Q: The target is a bacterial rubrerythrin diiron-binding domain-containing protein: MTIQTASEGISFARELETKSADFYEQLAGKFPAQAETFRSYAAANKKHVTNIERAYYGVITDAIEGCYAFKLEPEQYPLDWELGEVPELSSVLAKALQNEETIVRFYKEAAEQSKGTMADVPRAFLLVARKHEERIEELKSLAARQ

The starting antibody Fv, numbered sequentially along each chain, is: VH: QVQLQESGPGLVKPSETLSLTCTVSGFSVSDYGWHWVRQAPGKGLEWLGVISTDGGIYYNTPFTSRLTISVDTSKNQFSLKLSSVTAADTAVYYCARGLDMAMDHWGQGTLVTVSS VL: EIVLTQSPDFQSVTPKEKVTITCRASQSVILILHWYQQKPDQSPKLLIKHAKTLESGIPSRFSGSGSGTDFTLTINSLEAEDAATYYCQQAFSSPRTFGQGTKLEIK

The two are predicted to dock like this:
């Protein structure tokens, strides 16, 4: 339940980015007018994973992989990827915004906890958090007209 | 200045179709989400549906089989049709503009009575 | 569907006093909750959007607070013109839903 090892932290980040990418691909299919935007978000999620994994595997050793870098409780980072049967644009934007803010909180806390133990990985977490913050501003702009 | 005005018959017979039009001035009807809300006499507000900026139309669950919302961009209007009405559909009907996920401008409302 | 339950249904209030109205959601709506005022024989008027943001032109005696499932509308010094019915409304999930309303009357 608690995320404690370095490898567990990286695996959780990979999973959340993958589910976020799938979420935005589904939105692109349901909202043609915003499809290019949502597909660009899904593509960016895949780049976030690549960036984090390059930082992690560029410095990984057996000692780092099993290191207790974290004390993270997944229930403090609730994420909701369900769209329902007939999604309304404003509702999916509200859900997207909530998910993105949770993801930012996760990466900032993960960066703080892994400081000093995971080399360049904390910086990669903060860079990815920044990308999610930029997405939040774009999503807010879309939601303002709803 | 945004202005919304509901129009349509005030009296509708049971089993017939209630038909209302909201005329929008100040902005294009295509630029915002537009809502229908009703209020039975002495009762609370009930959301009926919306036409969103993506062109999607969404209805409150009990109305999905009876309610049609449409838009006429050339007249800057959007409309409501509610079929198979009963006395329970007697209400003041409002149209409203969607902004910031809220309804920031409302029409004055029009009473529609369903009676024999 | 998200059910909004307001408390109280009705309150008789004295001018200049503080009034608190609550709205409880059956599941989280984050901050996507709005408050409306409806005076007798008038259309609803938006007071507060996103739980806390006061709409332009609304007196500062009105304020909103809360997040998730529990929300509060506060009138810090009631005026006679504030006699009205107040509704909360969520727009987080479709269908959009209103609370049942809270009627305020002046003593």
């Amino acid at each position: 339940m608690t995320i404690q090892t370095a490898s567990e932290g990286i695996s959780f980040a990979r999973e959340l980015e993958t589910k976020s990418a799938d979420f935005y691909e589904q939105l692109a299919g349901k909202f043609p007018a915003q499809a290019e935007t949502f597909r660009s978000y899904a593509a960016a999620n895949k780049k976030h994973v690549t960036n984090i994994e390059r930082a992690y595997y560029g410095v990984i050793t057996d000692a780092i992989e099993g290191c207790y870098a974290f004390k993270l409780e997944p229930e403090q980072y609730p994420l909701d990827w369900e769209l329902g049967e007939v999604p309304e644009l404003s509702s999916v934007l509200a859900k997207a915004l909530q998910n993105e803010e949770t993801i930012v909180r996760f990466y900032k806390e993960a960066a703080e906890q892994s400081k000093g133990t995971m080399a360049d990985v904390p910086r990669a977490f903060l860079l990815v958090a920044r990308k999610h913050e930029e997405r939040i501003e774009e999503l807010k702009s879309l939601a303002a007209r709803q | 200045q945004v202005q919304l005005q509901e129009s349509g018959p005030g009296l509708v017979k049971p089993s017939e179709t209630l038909s209302l039009t909201c005329t929008v001035s100040g902005f294009s009807v295509s630029d915002y989400g537009w809502h229908w809300v009703r209020q039975a006499p002495g009762k609370g507000l009930e959301w009926l549906g919306v036409i969103s900026t993506d062109g999607g139309i969404y209805y409150n669950t009990p109305f999905t089989s009876r309610l049609t919302i449409s838009v006429d961009t050339s007249k800057n209007q959007f409309s409501l049709k509610l079929s198979s009405v009963t006395a329970a559909d007697t209400a003041v009907y409002y149209c409203a503009r969607g902004l910031d996920m809220a309804m920031d401008h409302w029409g004055q409302g029009t009473l529609v009575t369903v009676s024999s | 569907e998200i059910v909004l339950t307001q408390s109280p249904d009705f309150q008789s209030v004295t001018p200049k006093e503080k009034v608190t109205i609550t709205c409880r959601a059956s599941q989280s709506v984050i901050l996507i909750l709005h408050w409306y005022q409806q005076k007798p024989d008038q259309s609803p008027k938006l007071l507060i959007k996103h739980a806390k943001t006061l709409e332009s032109g609304i007196p500062s005696r009105f304020s909103g607070s809360g997040s998730g499932t529990d929300f509060t509308l506060t009138i810090n010094s009631l005026e006679a013109e504030d006699a009205a019915t107040y509704y909360c409304q969520q727009a987080f999930s479709s269908p959009r839903t209103f609370g049942q309303g809270t009627k305020l009357e002046i003593k």

A: All structures and outcomes here come from computation, not from laboratory measurement.

Q: What happens when heavy-chain serine 52 and tyrosine 58 both change to tryptophan?

A: The pair is predicted to impair binding. In the parent sequence, Ser52 only grazes the target, while Tyr58 lies against target Val86, Pro87 and Glu88 and hydrogen-bonds to the Pro87 backbone. The variant cannot be placed reliably. The larger rings may not fit, but neither edit can be blamed alone.

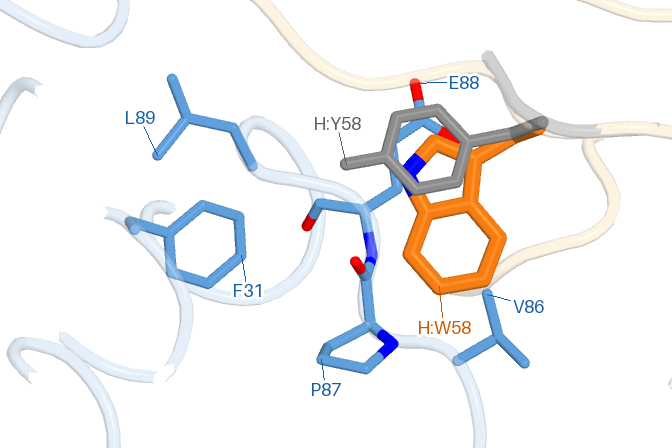
Heavy-chain tyrosine 58 to tryptophan, overlaid on the parent pose, with the old side chain gray, the new one orange and target residues including Val86, Pro87 and Glu88 blue. These views use one predicted model apiece and draw its polar contacts as dashes; a bond that most other predictions lack is treated as absent in the text.

Q: And heavy-chain methionine 101 to serine?

A: Predicted affinity decreases. Met101 rests against target Leu93, Ala94 and Ala143. A polar hydroxyl may suit that nonpolar patch poorly, though serine's position is uncertain.

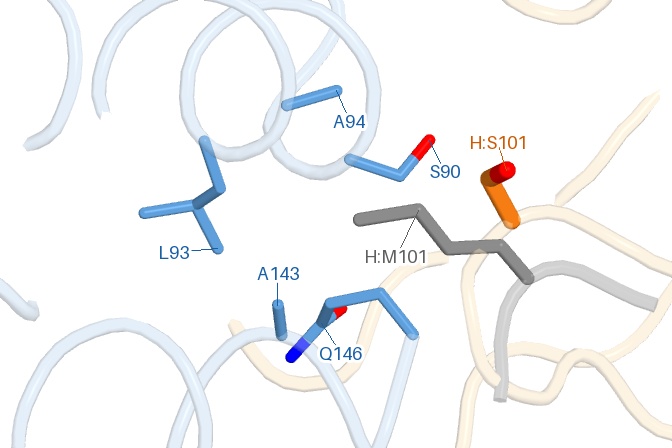
Heavy-chain methionine 101 to serine, with target Leu93, Ala94 and Ala143.

Q: What about heavy-chain aspartate 31 to tyrosine with glycine 98 to serine?

A: Together they are predicted to destabilize the complex. Both original residues skim target Arg145, and Gly98 also skims Gln146. Losing a negative charge near arginine could matter, but there is no dependable structure, and the edits are not separated.

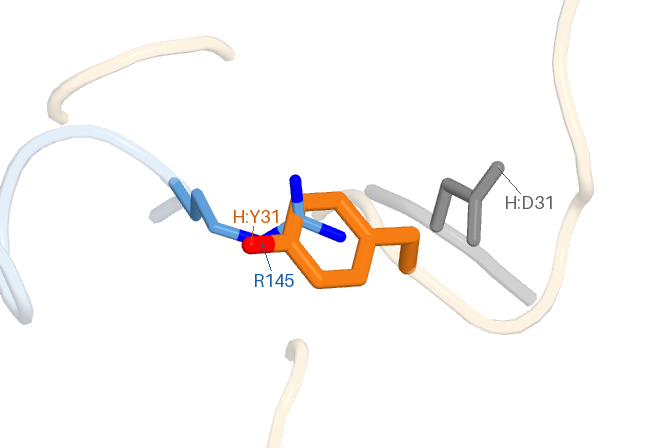
Heavy-chain aspartate 31 to tyrosine, overlaid on the parent pose beside target Arg145.

Q: How does heavy-chain aspartate 54 to glutamate fare?

A: It is predicted to impair binding. Asp54 sits against target Leu89, while glutamate's placement is unresolved. The charge is unchanged, so the extra length is the likely difficulty.

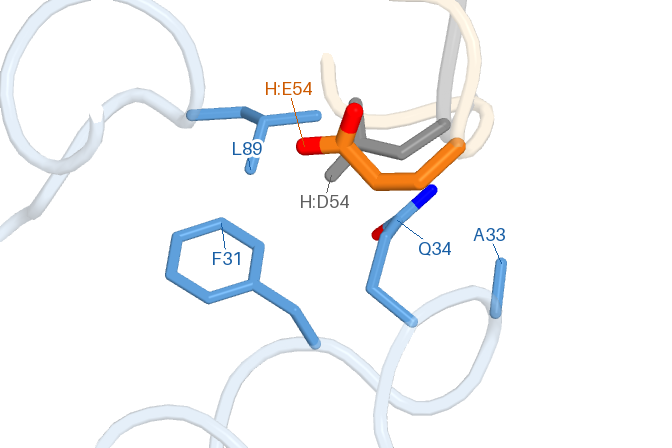
Heavy-chain aspartate 54 to glutamate, with target Phe31, Gln34 and Leu89.

Q: What does light-chain serine 94 to aspartate do?

A: Predicted affinity decreases. Ser94 hydrogen-bonds to target Glu88 and, through its backbone, to target Ser91. No reliable pose emerges, but a carboxylate near Glu88 would plausibly be repelled.

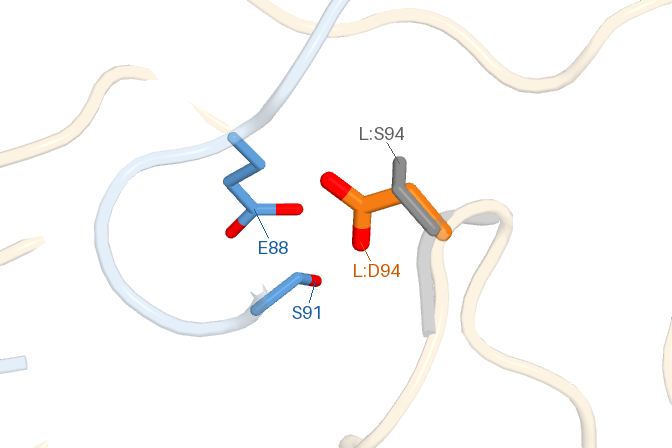
Light-chain serine 94 to aspartate, overlaid on the parent pose beside target Glu88 and Ser91.

Q: And light-chain serine 94 to methionine?

A: This too is predicted to destabilize the complex, with uncertain geometry. Methionine lacks the hydroxyl that bonds to target Glu88. Both trials suggest a preference for a small, neutral, polar residue here.

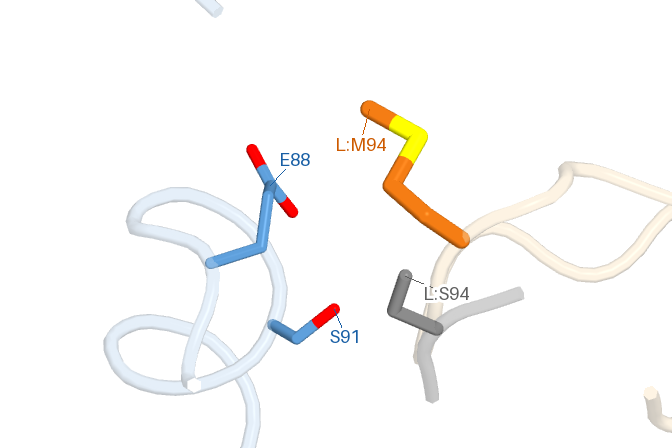
Light-chain serine 94 to methionine, with target Glu88 and Ser91.

Q: What follows from light-chain arginine 96 to tryptophan?

A: The edit is predicted to impair binding. Arg96 forms a salt bridge with target Glu88 and a hydrogen bond with Ser90. Tryptophan's contacts are unclear, but its neutral ring cannot pair charges, which probably contributes.

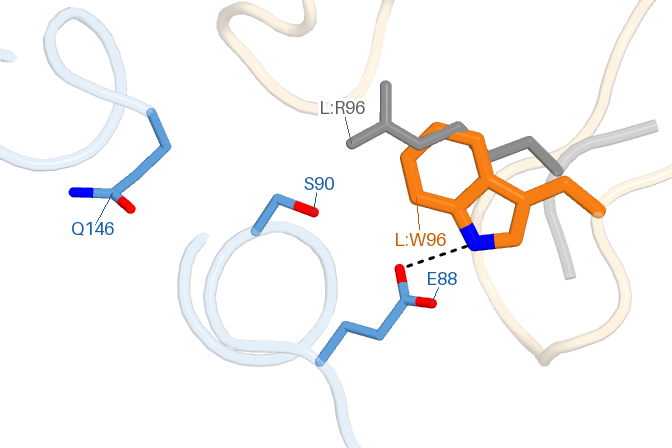
Light-chain arginine 96 to tryptophan, with target Glu88, Ser90 and Gln146.

Q: How about heavy-chain aspartate 100 to leucine?

A: Predicted affinity decreases. Asp100 shares a backbone-to-backbone hydrogen bond with target Ala144. Leucine could in principle keep that bond, and with no trustworthy pose, the contacts leave the loss unexplained.

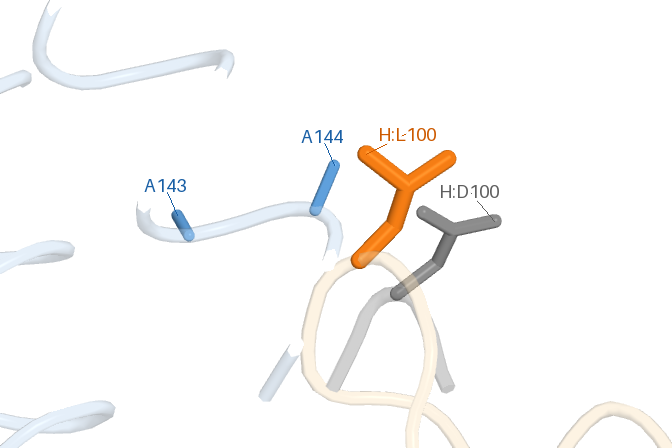
Heavy-chain aspartate 100 to leucine, with target Ala143 and Ala144.

Q: And heavy-chain aspartate 100 to valine?

A: It is also predicted to impair binding, again without a clear structure. This spot beside target Ala144 may favor a polar side chain over a hydrophobic one. The starting design remains the parent sequence.

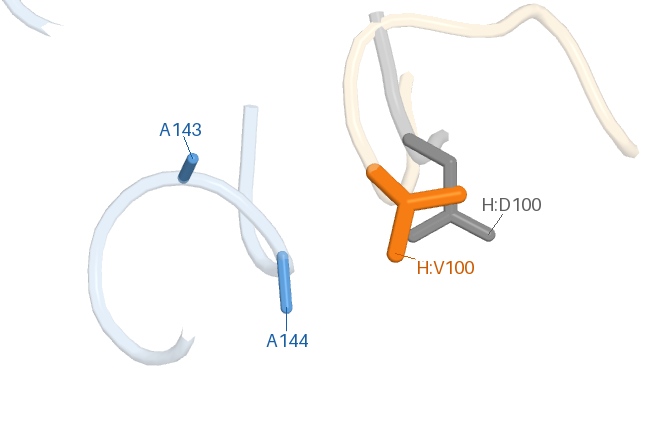
Heavy-chain aspartate 100 to valine, with target Ala143 and Ala144.

Q: What happens with heavy-chain leucine 99 to glycine?

A: Predicted affinity increases, and the edit enters the parent sequence. Either residue only brushes target Ala144 and Gln146, but heavy-chain Thr53 now packs against Gln146. Removing bulk may let the neighboring loops settle closer.

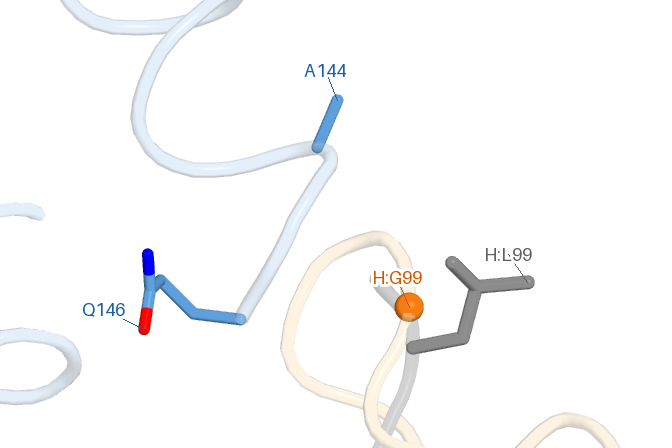
Heavy-chain leucine 99 to glycine, with target Ala144 and Gln146.

Q: What about light-chain isoleucine 32 to leucine?

A: Predicted affinity is about the same, so Ile32 stays. Both isomers contact target Ala94. A hydrogen bond from the heavy-chain Asp31 backbone to target Arg145 disappears, apparently at little cost.

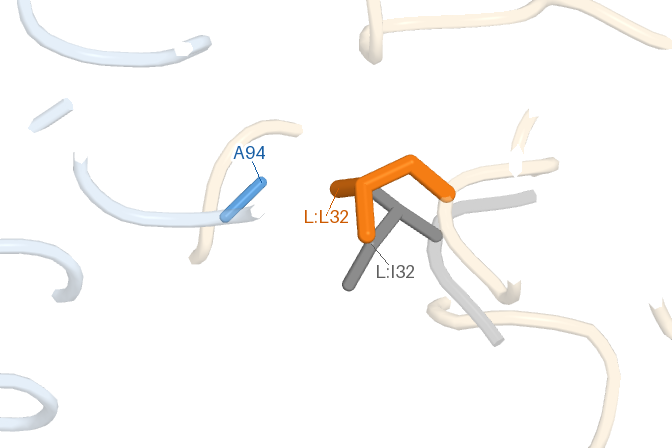
Light-chain isoleucine 32 to leucine, with target Ala94.

Q: And heavy-chain threonine 53 to serine with methionine 101 to glycine?

A: The pair is predicted to stabilize the complex, and both are carried forward. Ser53 gives up threonine's packing against target Arg145 and Gln146, but keeps the hydrogen bond to Gln146 and adds another from its backbone. Gly101 loses methionine's nonpolar contacts.

Also lost are the contact of heavy-chain Asp54 with target Leu89, and hydrogen bonds from heavy-chain Asp100 to target Ala144 and light-chain Ser94 to target Glu88. The contacts do not readily explain the gain, and neither edit earns sole credit.

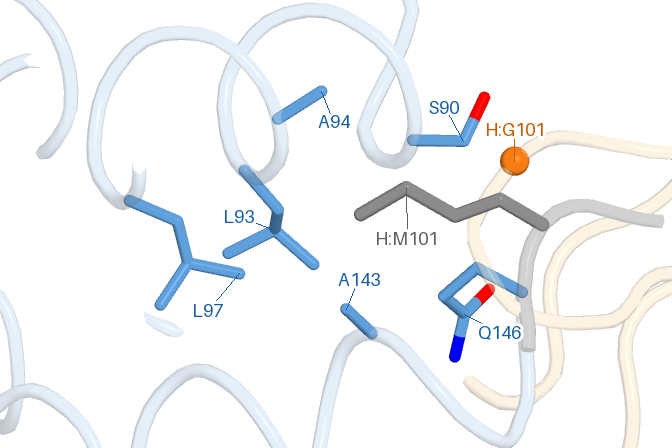
Heavy-chain methionine 101 to glycine, with target Ser90, Leu93, Ala94 and Ala143.

Q: What if heavy-chain glycine 99 now returns to leucine?

A: Predicted affinity decreases sharply, so Gly99 stays. Glycine lies just within reach of target Ala143, Ala144 and Gln146, whereas the leucine variant has no convincing pose. Leucine may be too bulky for this loop position.

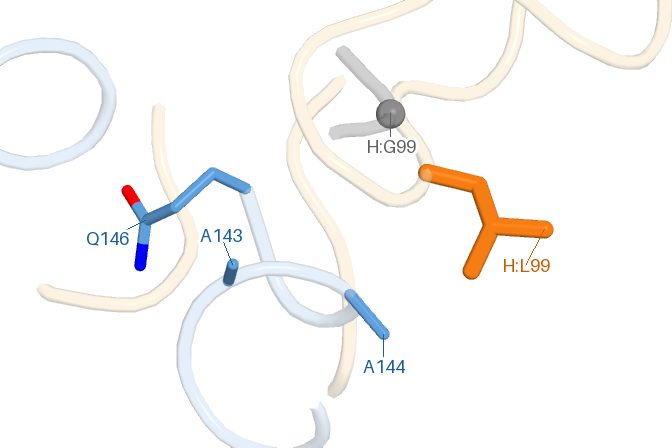
Heavy-chain glycine 99 to leucine, with target Ala143, Ala144 and Gln146.

Q: How does light-chain arginine 96 to histidine fare?

A: It is predicted to destabilize the complex and is not kept. Histidine hydrogen-bonds to target Glu88, but the salt bridge and the bond to target Ser90 are gone. As with tryptophan, arginine's charge and reach seem to be missed.

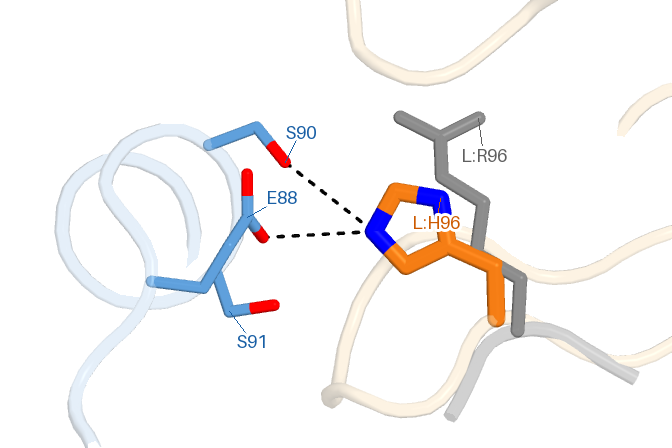
Light-chain arginine 96 to histidine, with the parent overlaid on the new pose beside target Glu88, Ser90 and Ser91.

Q: And heavy-chain glycine 99 to threonine?

A: Predicted affinity is essentially unchanged, and the parent sequence keeps glycine. Threonine adds a hydrogen bond to the target Ala144 backbone, perhaps offsetting the cost of its size.

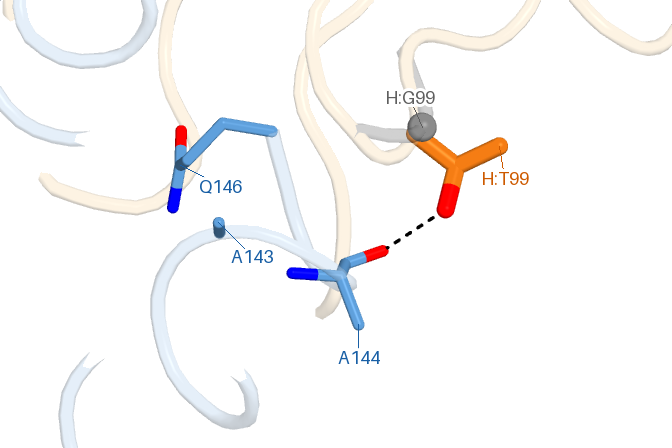
Heavy-chain glycine 99 to threonine, with target Ala143, Ala144 and Gln146.

Q: What does light-chain leucine 31 to phenylalanine do?

A: It is predicted to improve binding greatly and is kept. Leucine packs only against target Gln98, while phenylalanine spans Ala94, Lys95 and Gln98. Its broad ring probably covers this helix face more fully.

Nearby, light-chain Ile32 gains contact with target Ser91, and light-chain His50 with Ala94. Light-chain Phe92 trades target Lys95 for Gly84, and heavy-chain Ser53 loses its backbone bond to target Gln146.

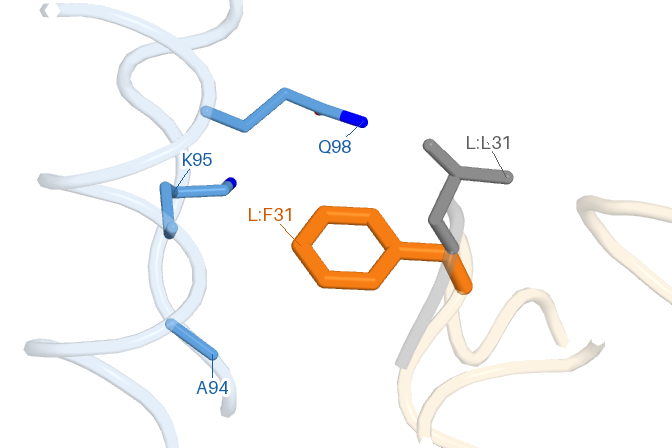
Light-chain leucine 31 to phenylalanine, with target Ala94, Lys95 and Gln98.

Q: Which design ranks highest overall?

A: It combines heavy-chain Ser53, Gly99 and Gly101 with light-chain Phe31. Its interface is confidently modelled, and its predicted affinity is far above that of the start.

Its sequence is: VH: QVQLQESGPGLVKPSETLSLTCTVSGFSVSDYGWHWVRQAPGKGLEWLGVISSDGGIYYNTPFTSRLTISVDTSKNQFSLKLSSVTAADTAVYYCARGGDGAMDHWGQGTLVTVSS VL: EIVLTQSPDFQSVTPKEKVTITCRASQSVIFILHWYQQKPDQSPKLLIKHAKTLESGIPSRFSGSGSGTDFTLTINSLEAEDAATYYCQQAFSSPRTFGQGTKLEIK

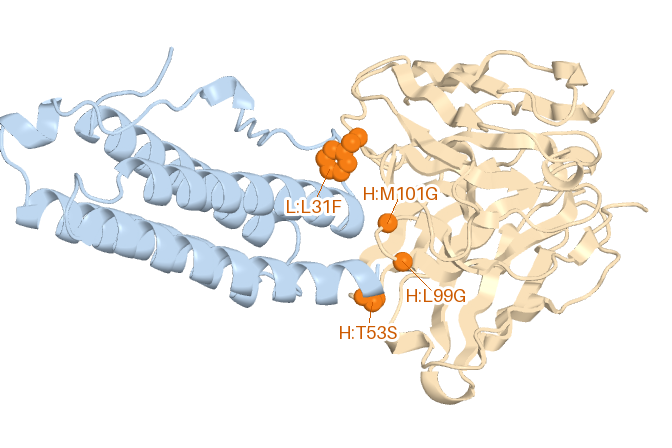
The whole final complex, with the target pale blue, the binder pale orange and side chains differing from the start as orange spheres.

Q: What does this target want from a binder?

A: The predictions favor an aromatic ring at light-chain 31, against the target helix bearing Ala94, Lys95 and Gln98, and arginine at light-chain 96 to engage target Glu88 and Ser90. Along the target loop from Leu83 to Glu88, they support keeping heavy-chain Tyr58 and light-chain Phe92 for packing, and the small light-chain Ser93 and Ser94 for hydrogen bonds to its backbone.

At the target's end, Ala143 to Gln146, they favor mostly small or polar heavy-chain residues. Asp31 pairs with target Arg145, Ser53 bonds to Gln146, and Asp100 bonds to the target backbone. Heavy-chain 99 suits glycine or threonine, while Ser53 and Gly101 are supported only as a pair.

The predictions argue against replacing light-chain Arg96 with tryptophan or histidine, or Ser94 with aspartate or methionine. On the heavy chain, they disfavor glutamate at 54, serine at 101, leucine or valine at 100, and especially leucine at 99.